Client: Which surface of the target, the phage-derived Gp49-like protein from Streptosporangiaceae, does this antibody Fv cover?

Target: MSCIAPHVAPLQATHERLTWLKPRDDDRYRLVGWTCDCRAVVYELRSSGGAFFVHRIVQGRPRTIPETGRTRAAEAHKLWLAILLGQAR

Starting Fv: VH: EVQLVESGAEVKKPGSSVKVSCKASGGIFSSLSVSWVRQAPGQGLEWMGRINSIYDTIRYAQKFQGRVTITADESTSTAYMELSSLRSEDTAVYYCARGLSPGILGLLHYWGQGTTVTVSS VL: QSALTQPASVSGSLGQSVTISCTGTSSDVDFDGGVSWYQQHPGKAPNLMIYDTLRLSGVSNRFSGSKSGNTASLTISGLQAEDEADYYCSSDTTSNRAVFGGGTKLTVL

Structure prediction before any mutation:
């Protein structure tokens, strides 16, 4: 019925620009957080082997699925909140 | 809001094939991550396979390898599951399901209404 | 046999608590990738309730999940008549395939 995941806030003018990397061809993940897929761009916070990273999924064409660098949980959750609040992209 | 609508019930003879469709609506189209799960009368859930159009991957349960084909048409937001060489034990309700997020492999939150396939001679 | 083992049935009285177990029986099951729980009423599609310890939006806090080692548990407290249903656990394998447990029928007495 309603969205079960958050929408990212509008990007702040003073936001930090993130470094987006080519995704690894790695297919065993734990989903830690996600944003609503009613938007053209979906963010997924994932973990693999104790490392945390964010996938940015641009739905449609051309499709791109870059990811952030792998970090520890605390750093990743801080980044995740920044993305949700429009403080980083 | 994502909704999955499956094609109608089918009655099939042994040895034939069935192709069930699953149309997604209510979200941003073009990416399809659809799993197929079946349930025989009085039995449990049985995962058959999945297509993930984000990562261009298809996976089949070992039991169905060689008999099942899963495809997707992003232009119509429709996934298909075809099961060949049908037997009476393939009588079941066939569900399509989608995960919470387009990139995830499990966590099947959105389900179709189910398609009943009856195989009898 | 399923790679995920559940009891075939459990029962409890109104207002009581029950626990349904789900045990991975082989190295192929990747419990680190998470364990999910589904509720299914007769004639209905399954409904995703819990992923590890996370309750999905709209799921009563009477439902809780836990996981330790190769065993996951679903606990339902304050049993109500509508909780009578089949319950399935699910997890992925290391070969990127999913598996469901055999299911547990919950009877509310």
């Amino acid at each position: 019925m309603s969205c079960i995941a958050p929408h990212v806030a509008p990007l702040q003018a003073t936001h930090e620009r993130l470094t987006w990397l080519k995704p690894r061809d790695d297919d065993r993940y734990r989903l830690v957080g996600w944003t609503c897929d009613c938007r053209a761009v979906v963010y997924e916070l994932r973990s693999s082997g104790g490392a945390f990273f964010v996938h940015r999924i641009v739905q449609g064409r051309p499709r791109t699925i870059p990811e952030t660098g792998r970090t520890r949980a605390a750093e990743a959750h801080k980044l995740w909140l920044a993305i949700l609040l429009g403080q980083a992209r | 809001e994502v909704q999955l609508v499956e094609s109608g019930a089918e009655v099939k003879k042994p040895g034939s094939s069935v192709k069930v469709s699953c149309k997604a609506s209510g979200g941003i189209f073009s990416s399809l991550s659809v799993s197929w799960v079946r349930q025989a009368p009085g039995q449990g859930l049985e995962w058959m396979g999945r297509i993930n159009s984000i990562y261009d991957t298809i996976r089949y349960a070992q039991k169905f390898q060689g008999r099942v084909t899963i495809t997707a048409d992003e232009s119509t937001s429709t996934a298909y599951m075809e099961l060949s060489s049908l037997r009476s034990e393939d009588t079941a309700v066939y569900y399509c399901a989608r995960g919470l997020s387009p990139g995830i492999l499990g966590l099947l939150h959105y389900w179709g209404q189910g398609t009943t396939v009856t195989v009898s001679s | 046999q399923s790679a995920l083992t559940q009891p075939a049935s459990v029962s409890g009285s109104l207002g009581q608590s029950v626990t349904i177990s789900c045990t991975g029986t082989s190295s192929d099951v990747d419990f680190d990738g998470g364990v999910s729980w589904y509720q299914q009423h007769p004639g209905k599609a399954p409904n995703l309730m819990i992923y590890d310890t996370l309750r999905l939006s709209g799921v009563s806090n009477r439902f809780s999940g836990s996981k330790s080692g190769n065993t996951a548990s679903l606990t339902i407290s304050g049993l109500q008549a509508e909780d009578e249903a089949d319950y399935y656990c699910s997890s992925d394998t290391t070969s990127n395939r999913a598996v469901f447990g055999g299911g547990t029928k919950l009877t509310v007495l």

Consultant: It covers strands bearing tryptophan, leucine and isoleucine among charged side chains, along with neighbouring arginine-rich loops. All structures and effects on binding here come from computational prediction, not measurement. Numbering is sequential along each chain. Binder residues are marked HC (heavy chain) or LC (light chain), and unmarked residues belong to the target.

Client: The starting Fv is the current lead. What does HC His109→Phe do?

Consultant: The predicted effect is negative. The histidine in CDR-H3 rests against target Ile4. The mutant has no reliable pose, so contacts cannot explain the result.

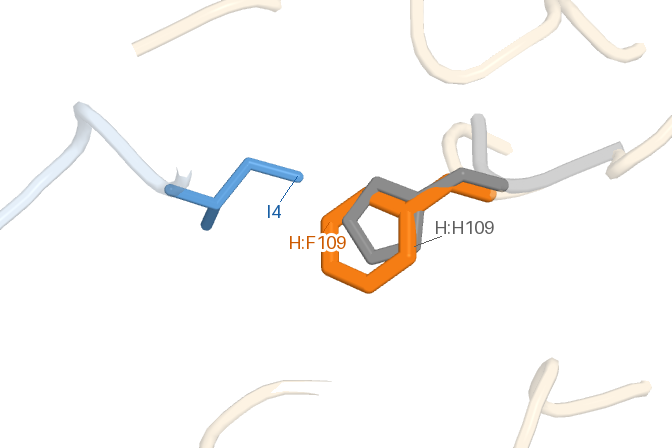
HC His109→Phe beside target Ile4, with the old side chain gray, the new one orange and target residues blue. Each close-up shows one of several predicted models, with close polar atoms joined by dashes; some don't hold up in repeat predictions, and the text doesn't count them.

Client: How about LC Tyr51→Glu/Ser57→Tyr?

Consultant: It underperforms badly in silico. Framework LC Tyr51 lies against Leu31 and hydrogen-bonds to its backbone, while LC Ser57 in CDR-L2 grazes Ile4. Glutamate may be a poor partner for that leucine, but the new pose is uncertain and either mutation could be responsible.

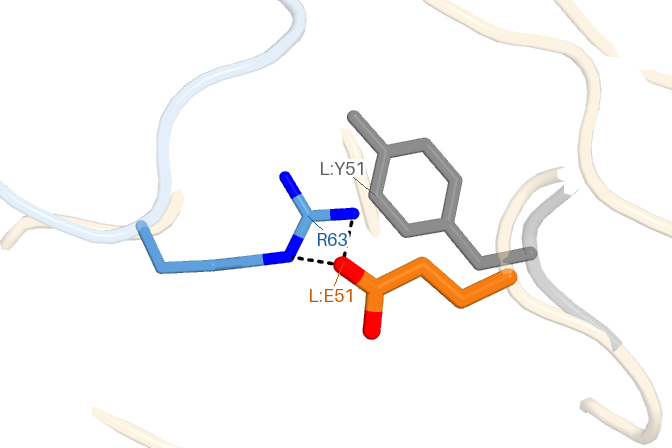
LC Tyr51→Glu with target Arg63, the earlier binder superimposed on the new pose.

Client: And HC Ile28→Leu/Ser30→Gly, in CDR-H1?

Consultant: The predicted effect is neutral, so the current lead stays. HC Ile28 covers Cys38, Arg39 and Ala40, whereas leucine only brushes Cys38. HC Ser30 hydrogen-bonds to the Gly60 backbone and, through its own backbone, to Arg63; glycine keeps just a faint touch on Arg63. Those original contacts appear dispensable.

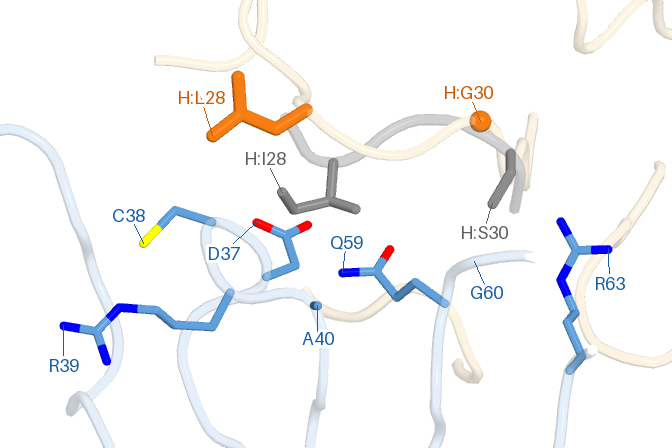
HC Ile28→Leu/Ser30→Gly with target Cys38, Arg39, Ala40, Gly60 and Arg63.

Client: What happens with HC Leu100→Gly/Ile104→Asp?

Consultant: The predicted effect is strongly negative. In CDR-H3, HC Leu100 contacts Ile4 and Trp34, and HC Ile104 contacts Leu31. No dependable pose emerges afterwards. Removing one side chain and putting a charge near nonpolar surface could both be costly, though this trial cannot separate them.

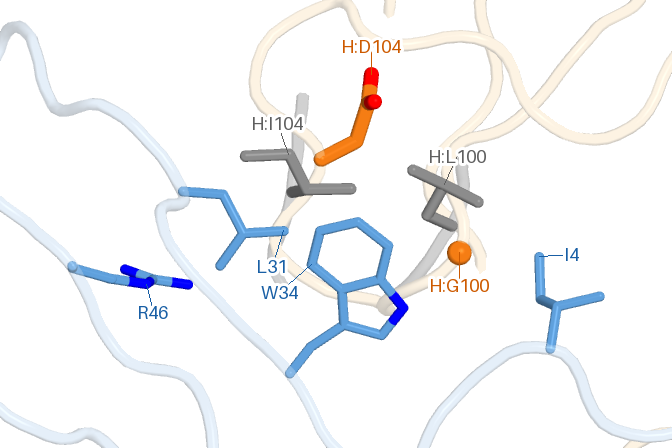
HC Leu100→Gly/Ile104→Asp with target Ile4, Leu31, Trp34 and Arg46.

Client: What about HC Ser30→Arg/Ile54→Asp?

Consultant: In silico, it underperforms by a wide margin. The pair replaces the hydrogen-bonding serine and a CDR-H2 isoleucine nestled against Ile57, Arg63 and Ile65. The mutant cannot be placed with confidence. Plausibly, aspartate suits the two target isoleucines poorly, and the added arginine is repelled by Arg63.

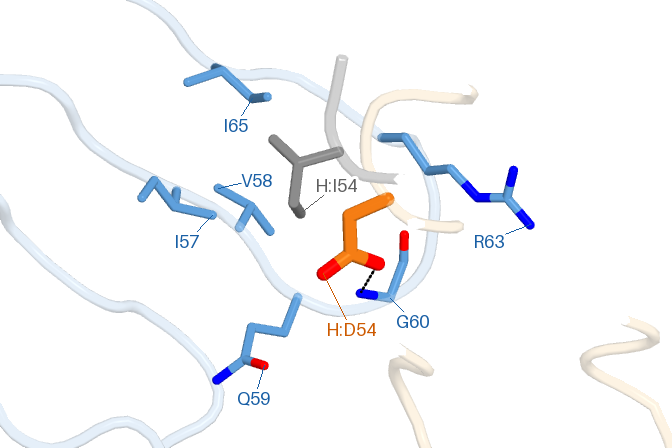
HC Ile54→Asp with target Ile57, Gln59, Arg63 and Ile65.

Client: How does LC Asp30→Trp/Ser57→Pro fare?

Consultant: It outperforms the starting Fv in silico and becomes the current lead. In CDR-L1, a salt bridge to Arg28 gives way to tryptophan packing against Arg28 and Tyr29. A broad indole ring suits the flat groups of arginine and tyrosine. Proline also sits against Ile4, which serine hardly reaches, so both mutations may contribute.

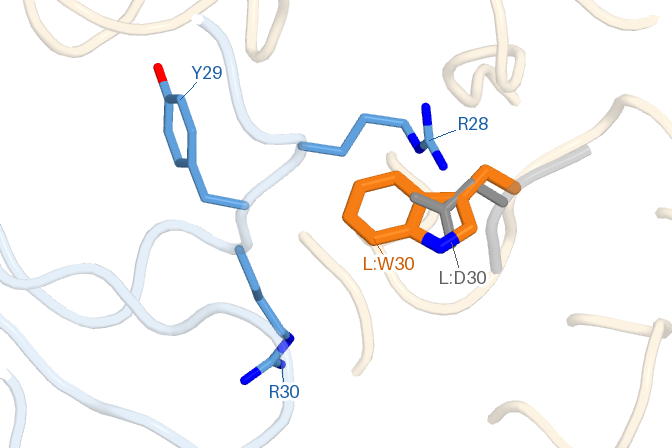
LC Asp30→Trp with target Arg28, Tyr29 and Arg30.

Client: On that background, what does HC Ile104→Ser/His109→Phe give?

Consultant: A positive predicted effect, and both mutations are carried forward. HC Ile104 leans on Tyr29 and Leu31, while the smaller serine only skims these and Glu44. HC Phe109 contacts Ile4 just as histidine does. The contacts don't explain the gain. Since the phenylalanine alone underperforms in the starting Fv, either serine supplies the benefit or the surrounding sequence matters.

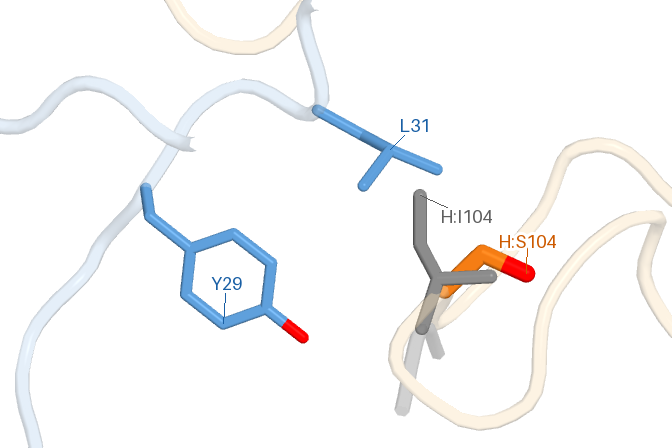
HC Ile104→Ser with target Tyr29 and Leu31.

Client: And HC Leu100→Pro by itself?

Consultant: Its predicted effect is positive, making this the current lead. Proline gives up Ile4 but holds Trp34. Elsewhere, HC Leu107 gains contact with Trp34, LC Tyr51 gains packing against Leu31, and the LC Ser95 backbone adds a hydrogen bond to Asp27, although HC Pro102 leaves Val42. Proline restricts the backbone, which may hold CDR-H3 in a shape that helps its neighbours fit.

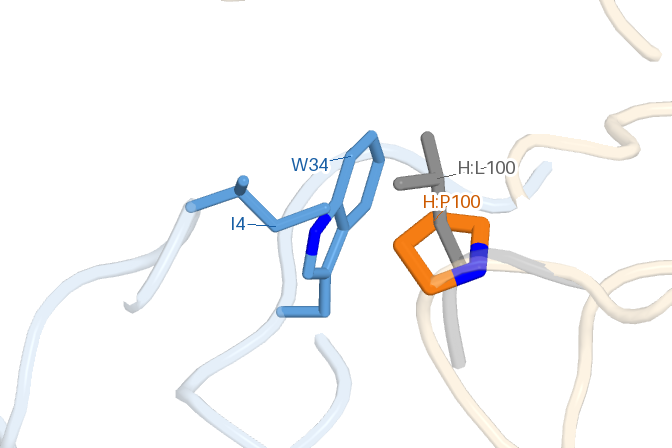
HC Leu100→Pro with target Ile4 and Trp34.

Client: What does HC Pro100→Ser do at the same position?

Consultant: It underperforms in silico, so proline stays. Serine still meets Trp34, but HC Ser101 loses its packing against Glu44, and the new LC Ser95 bond to Asp27 disappears. Leucine, serine and proline all reach Trp34, which suggests that proline's advantage lies in loop shape.

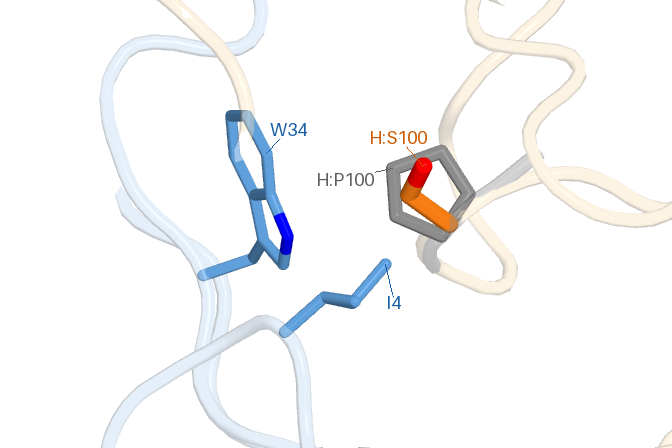
HC Pro100→Ser with target Ile4 and Trp34.

Client: How about HC Ser53→Glu/LC Tyr51→Phe?

Consultant: Here the predicted effect is negative. HC position 53, in CDR-H2, keeps its backbone hydrogen bond to Arg63. Phenylalanine lacks the hydroxyl that bonds to the Leu31 backbone, and its ring meets Arg30 instead of Leu31 and Trp34. That seems the likelier cause, but neither mutation is isolated, and HC Ser31 also loses its bond to Gln59.

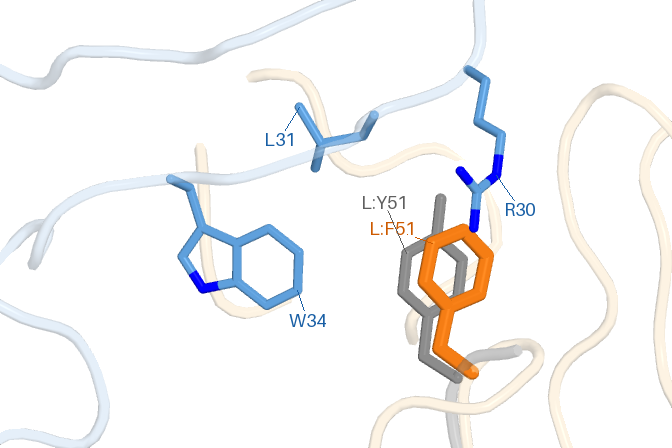
LC Tyr51→Phe with target Arg30, Leu31 and Trp34.

Client: What comes of LC Ser95→Arg, in CDR-L3?

Consultant: It performs about level in silico, and the current lead is unchanged. The backbone hydrogen bonds to Asp27 persist, while serine's side-chain bond goes. Arginine forms no salt bridge in exchange, so this contact seems to rely mainly on the binder's backbone.

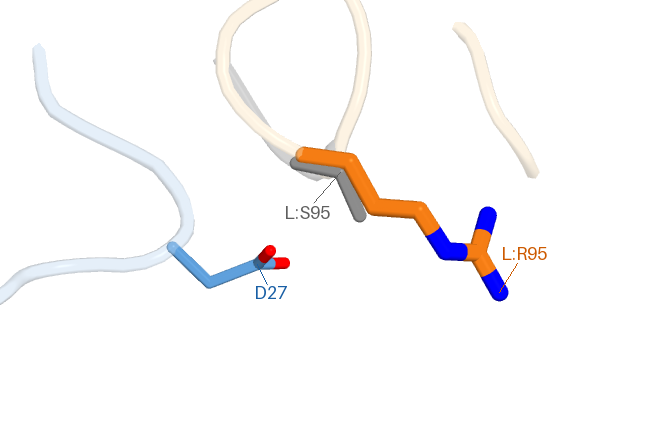
LC Ser95→Arg with target Asp27.

Client: And HC Ser53→Gln/Tyr55→Ile?

Consultant: That pair underperforms heavily in silico. Glutamine preserves the backbone bond to Arg63. HC Tyr55 hydrogen-bonds to Arg46 and His55 and lies against His55, Ile57 and Ile65, whereas isoleucine merely brushes Ile65. Losing a ring and hydroxyl that serve this mixed polar and nonpolar patch probably matters most, though glutamine may share the blame.

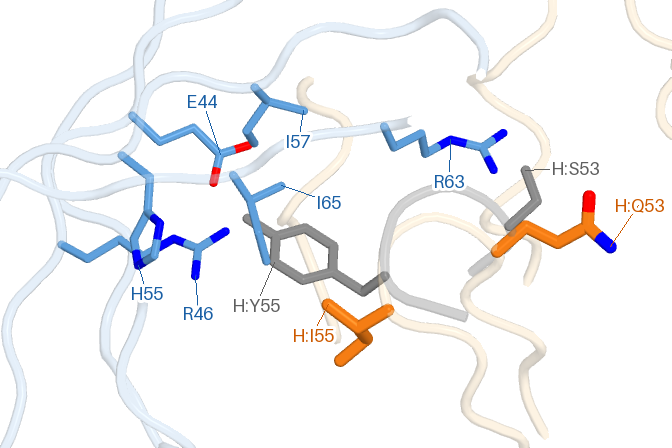
HC Ser53→Gln/Tyr55→Ile with target Arg46, His55, Ile57, Arg63 and Ile65.

Client: What is the result of HC Ile54→Gly/LC Trp30→Val?

Consultant: The predicted effect is negative. HC Ile54 fits against Ile57, Gln59, Arg63 and Ile65, while glycine scarcely reaches the last two. Valine loses Tyr29 and only grazes Arg28. HC Phe29 also sheds packing, and new polar contacts, including a salt bridge from HC Asp56 to Arg61, apparently fail to compensate.

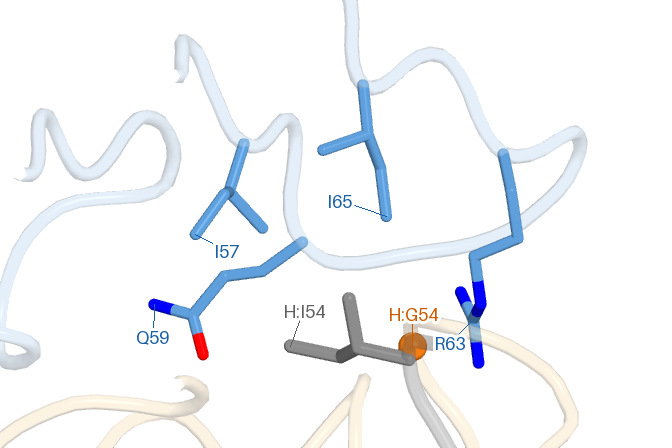
HC Ile54→Gly with target Ile57, Gln59, Arg63 and Ile65.

Client: What about the reversion LC Trp30→Asp?

Consultant: It underperforms the current lead in silico. The salt bridge to Arg28 returns, at the expense of packing against Arg28 and Tyr29. This trial isolates the position, and suggests that covering these residues is worth more than an ion pair, which must compete with water.

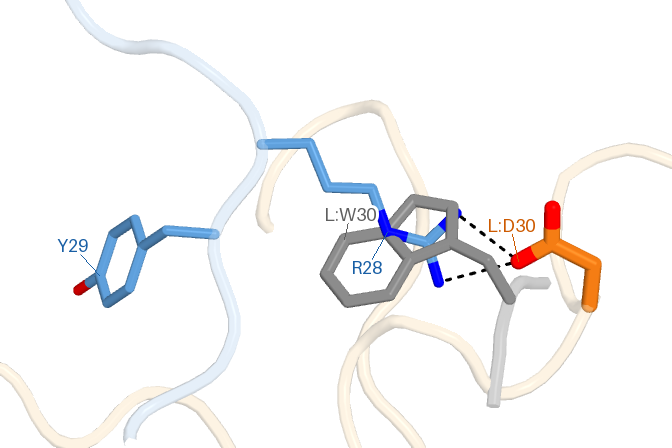
LC Trp30→Asp with target Arg28 and Tyr29.

Client: How does LC Pro57→Phe do?

Consultant: Its predicted effect is negative. Both side chains contact Ile4, but with phenylalanine, LC Tyr51 loses packing against Leu31, and HC Tyr55 against His55 and Ile57. The bulkier ring may shift how the whole Fv sits.

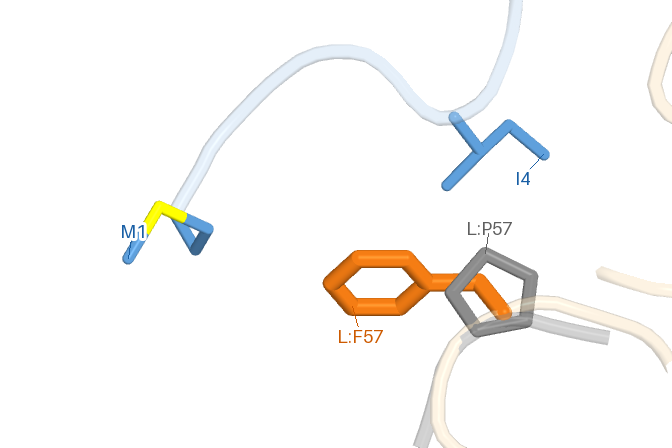
LC Pro57→Phe with target Met1 and Ile4.

Client: And HC Phe29→Val/Gly103→Lys?

Consultant: The predicted effect is large and negative. HC Phe29 in CDR-H1 spans Cys38, Arg39, Ala40 and Gln59, while valine makes no lasting contact. The HC Gly103 backbone in CDR-H3 hydrogen-bonds to Tyr29 and Glu44. Lysine instead presses against Glu44, Arg46 and Ile57 and bonds to His55, bringing its positive charge near Arg46. HC Tyr55 loses its bonds to Arg46 and His55. Crowding, repulsion and the missing ring could all contribute.

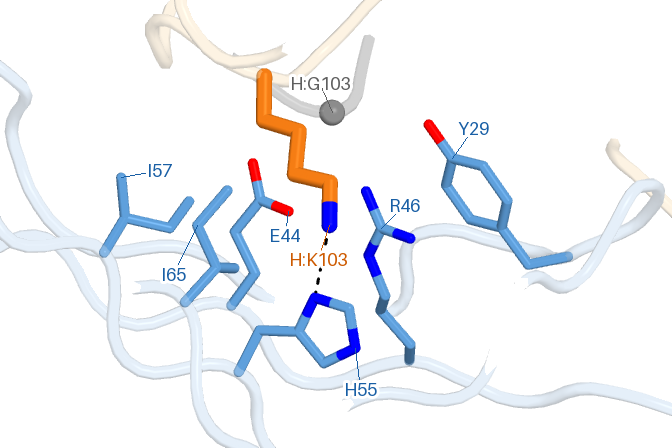
HC Gly103→Lys with target Tyr29, Glu44, Arg46, His55 and Ile57.

Client: Which design is best overall?

Consultant: The one carrying HC Leu100→Pro/Ile104→Ser/His109→Phe and LC Asp30→Trp/Ser57→Pro. It far outperforms the starting Fv in silico, and its interface is confidently predicted.

Final Fv: VH: EVQLVESGAEVKKPGSSVKVSCKASGGIFSSLSVSWVRQAPGQGLEWMGRINSIYDTIRYAQKFQGRVTITADESTSTAYMELSSLRSEDTAVYYCARGPSPGSLGLLFYWGQGTTVTVSS VL: QSALTQPASVSGSLGQSVTISCTGTSSDVWFDGGVSWYQQHPGKAPNLMIYDTLRLPGVSNRFSGSKSGNTASLTISGLQAEDEADYYCSSDTTSNRAVFGGGTKLTVL

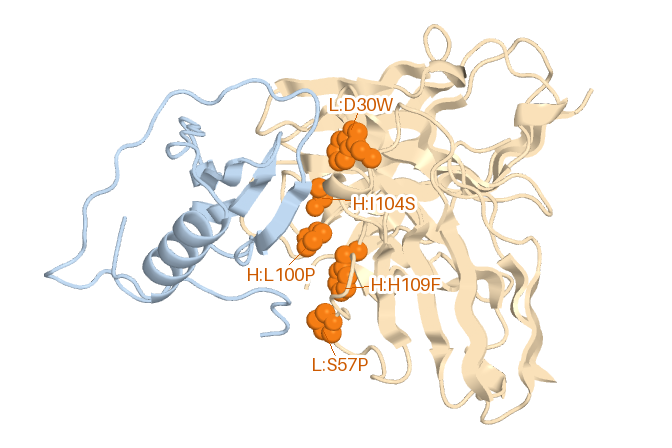
The whole final complex, with the target pale blue, the binder pale orange and side chains that differ from the start as orange spheres.

Client: So what does this target want from a binder?

Consultant: The predictions favor a broad aromatic at LC position 30, over Arg28 and Tyr29, and proline at HC position 100, against Trp34. Beside Ile4, they prefer compact proline to phenylalanine at LC position 57. Single mutations support each of these.

Paired mutations suggest keeping HC Tyr55 and LC Tyr51, which combine packing with hydrogen bonds, as well as hydrophobic HC Ile54 and HC Phe29 and tiny HC Gly103. Modelled salt bridges join HC Glu74 to Arg61 and Arg63, HC Arg98 to Asp37, and LC Asp52 to Arg30, though no trial tests them.

The predictions disfavor designs that shrink the main packing side chains, put acidic groups against Leu31 or the Ile57 and Ile65 patch, or push a positive charge toward Arg46. Despite the target's many arginines, they favor close packing and well-placed hydrogen bonds over added negative charge.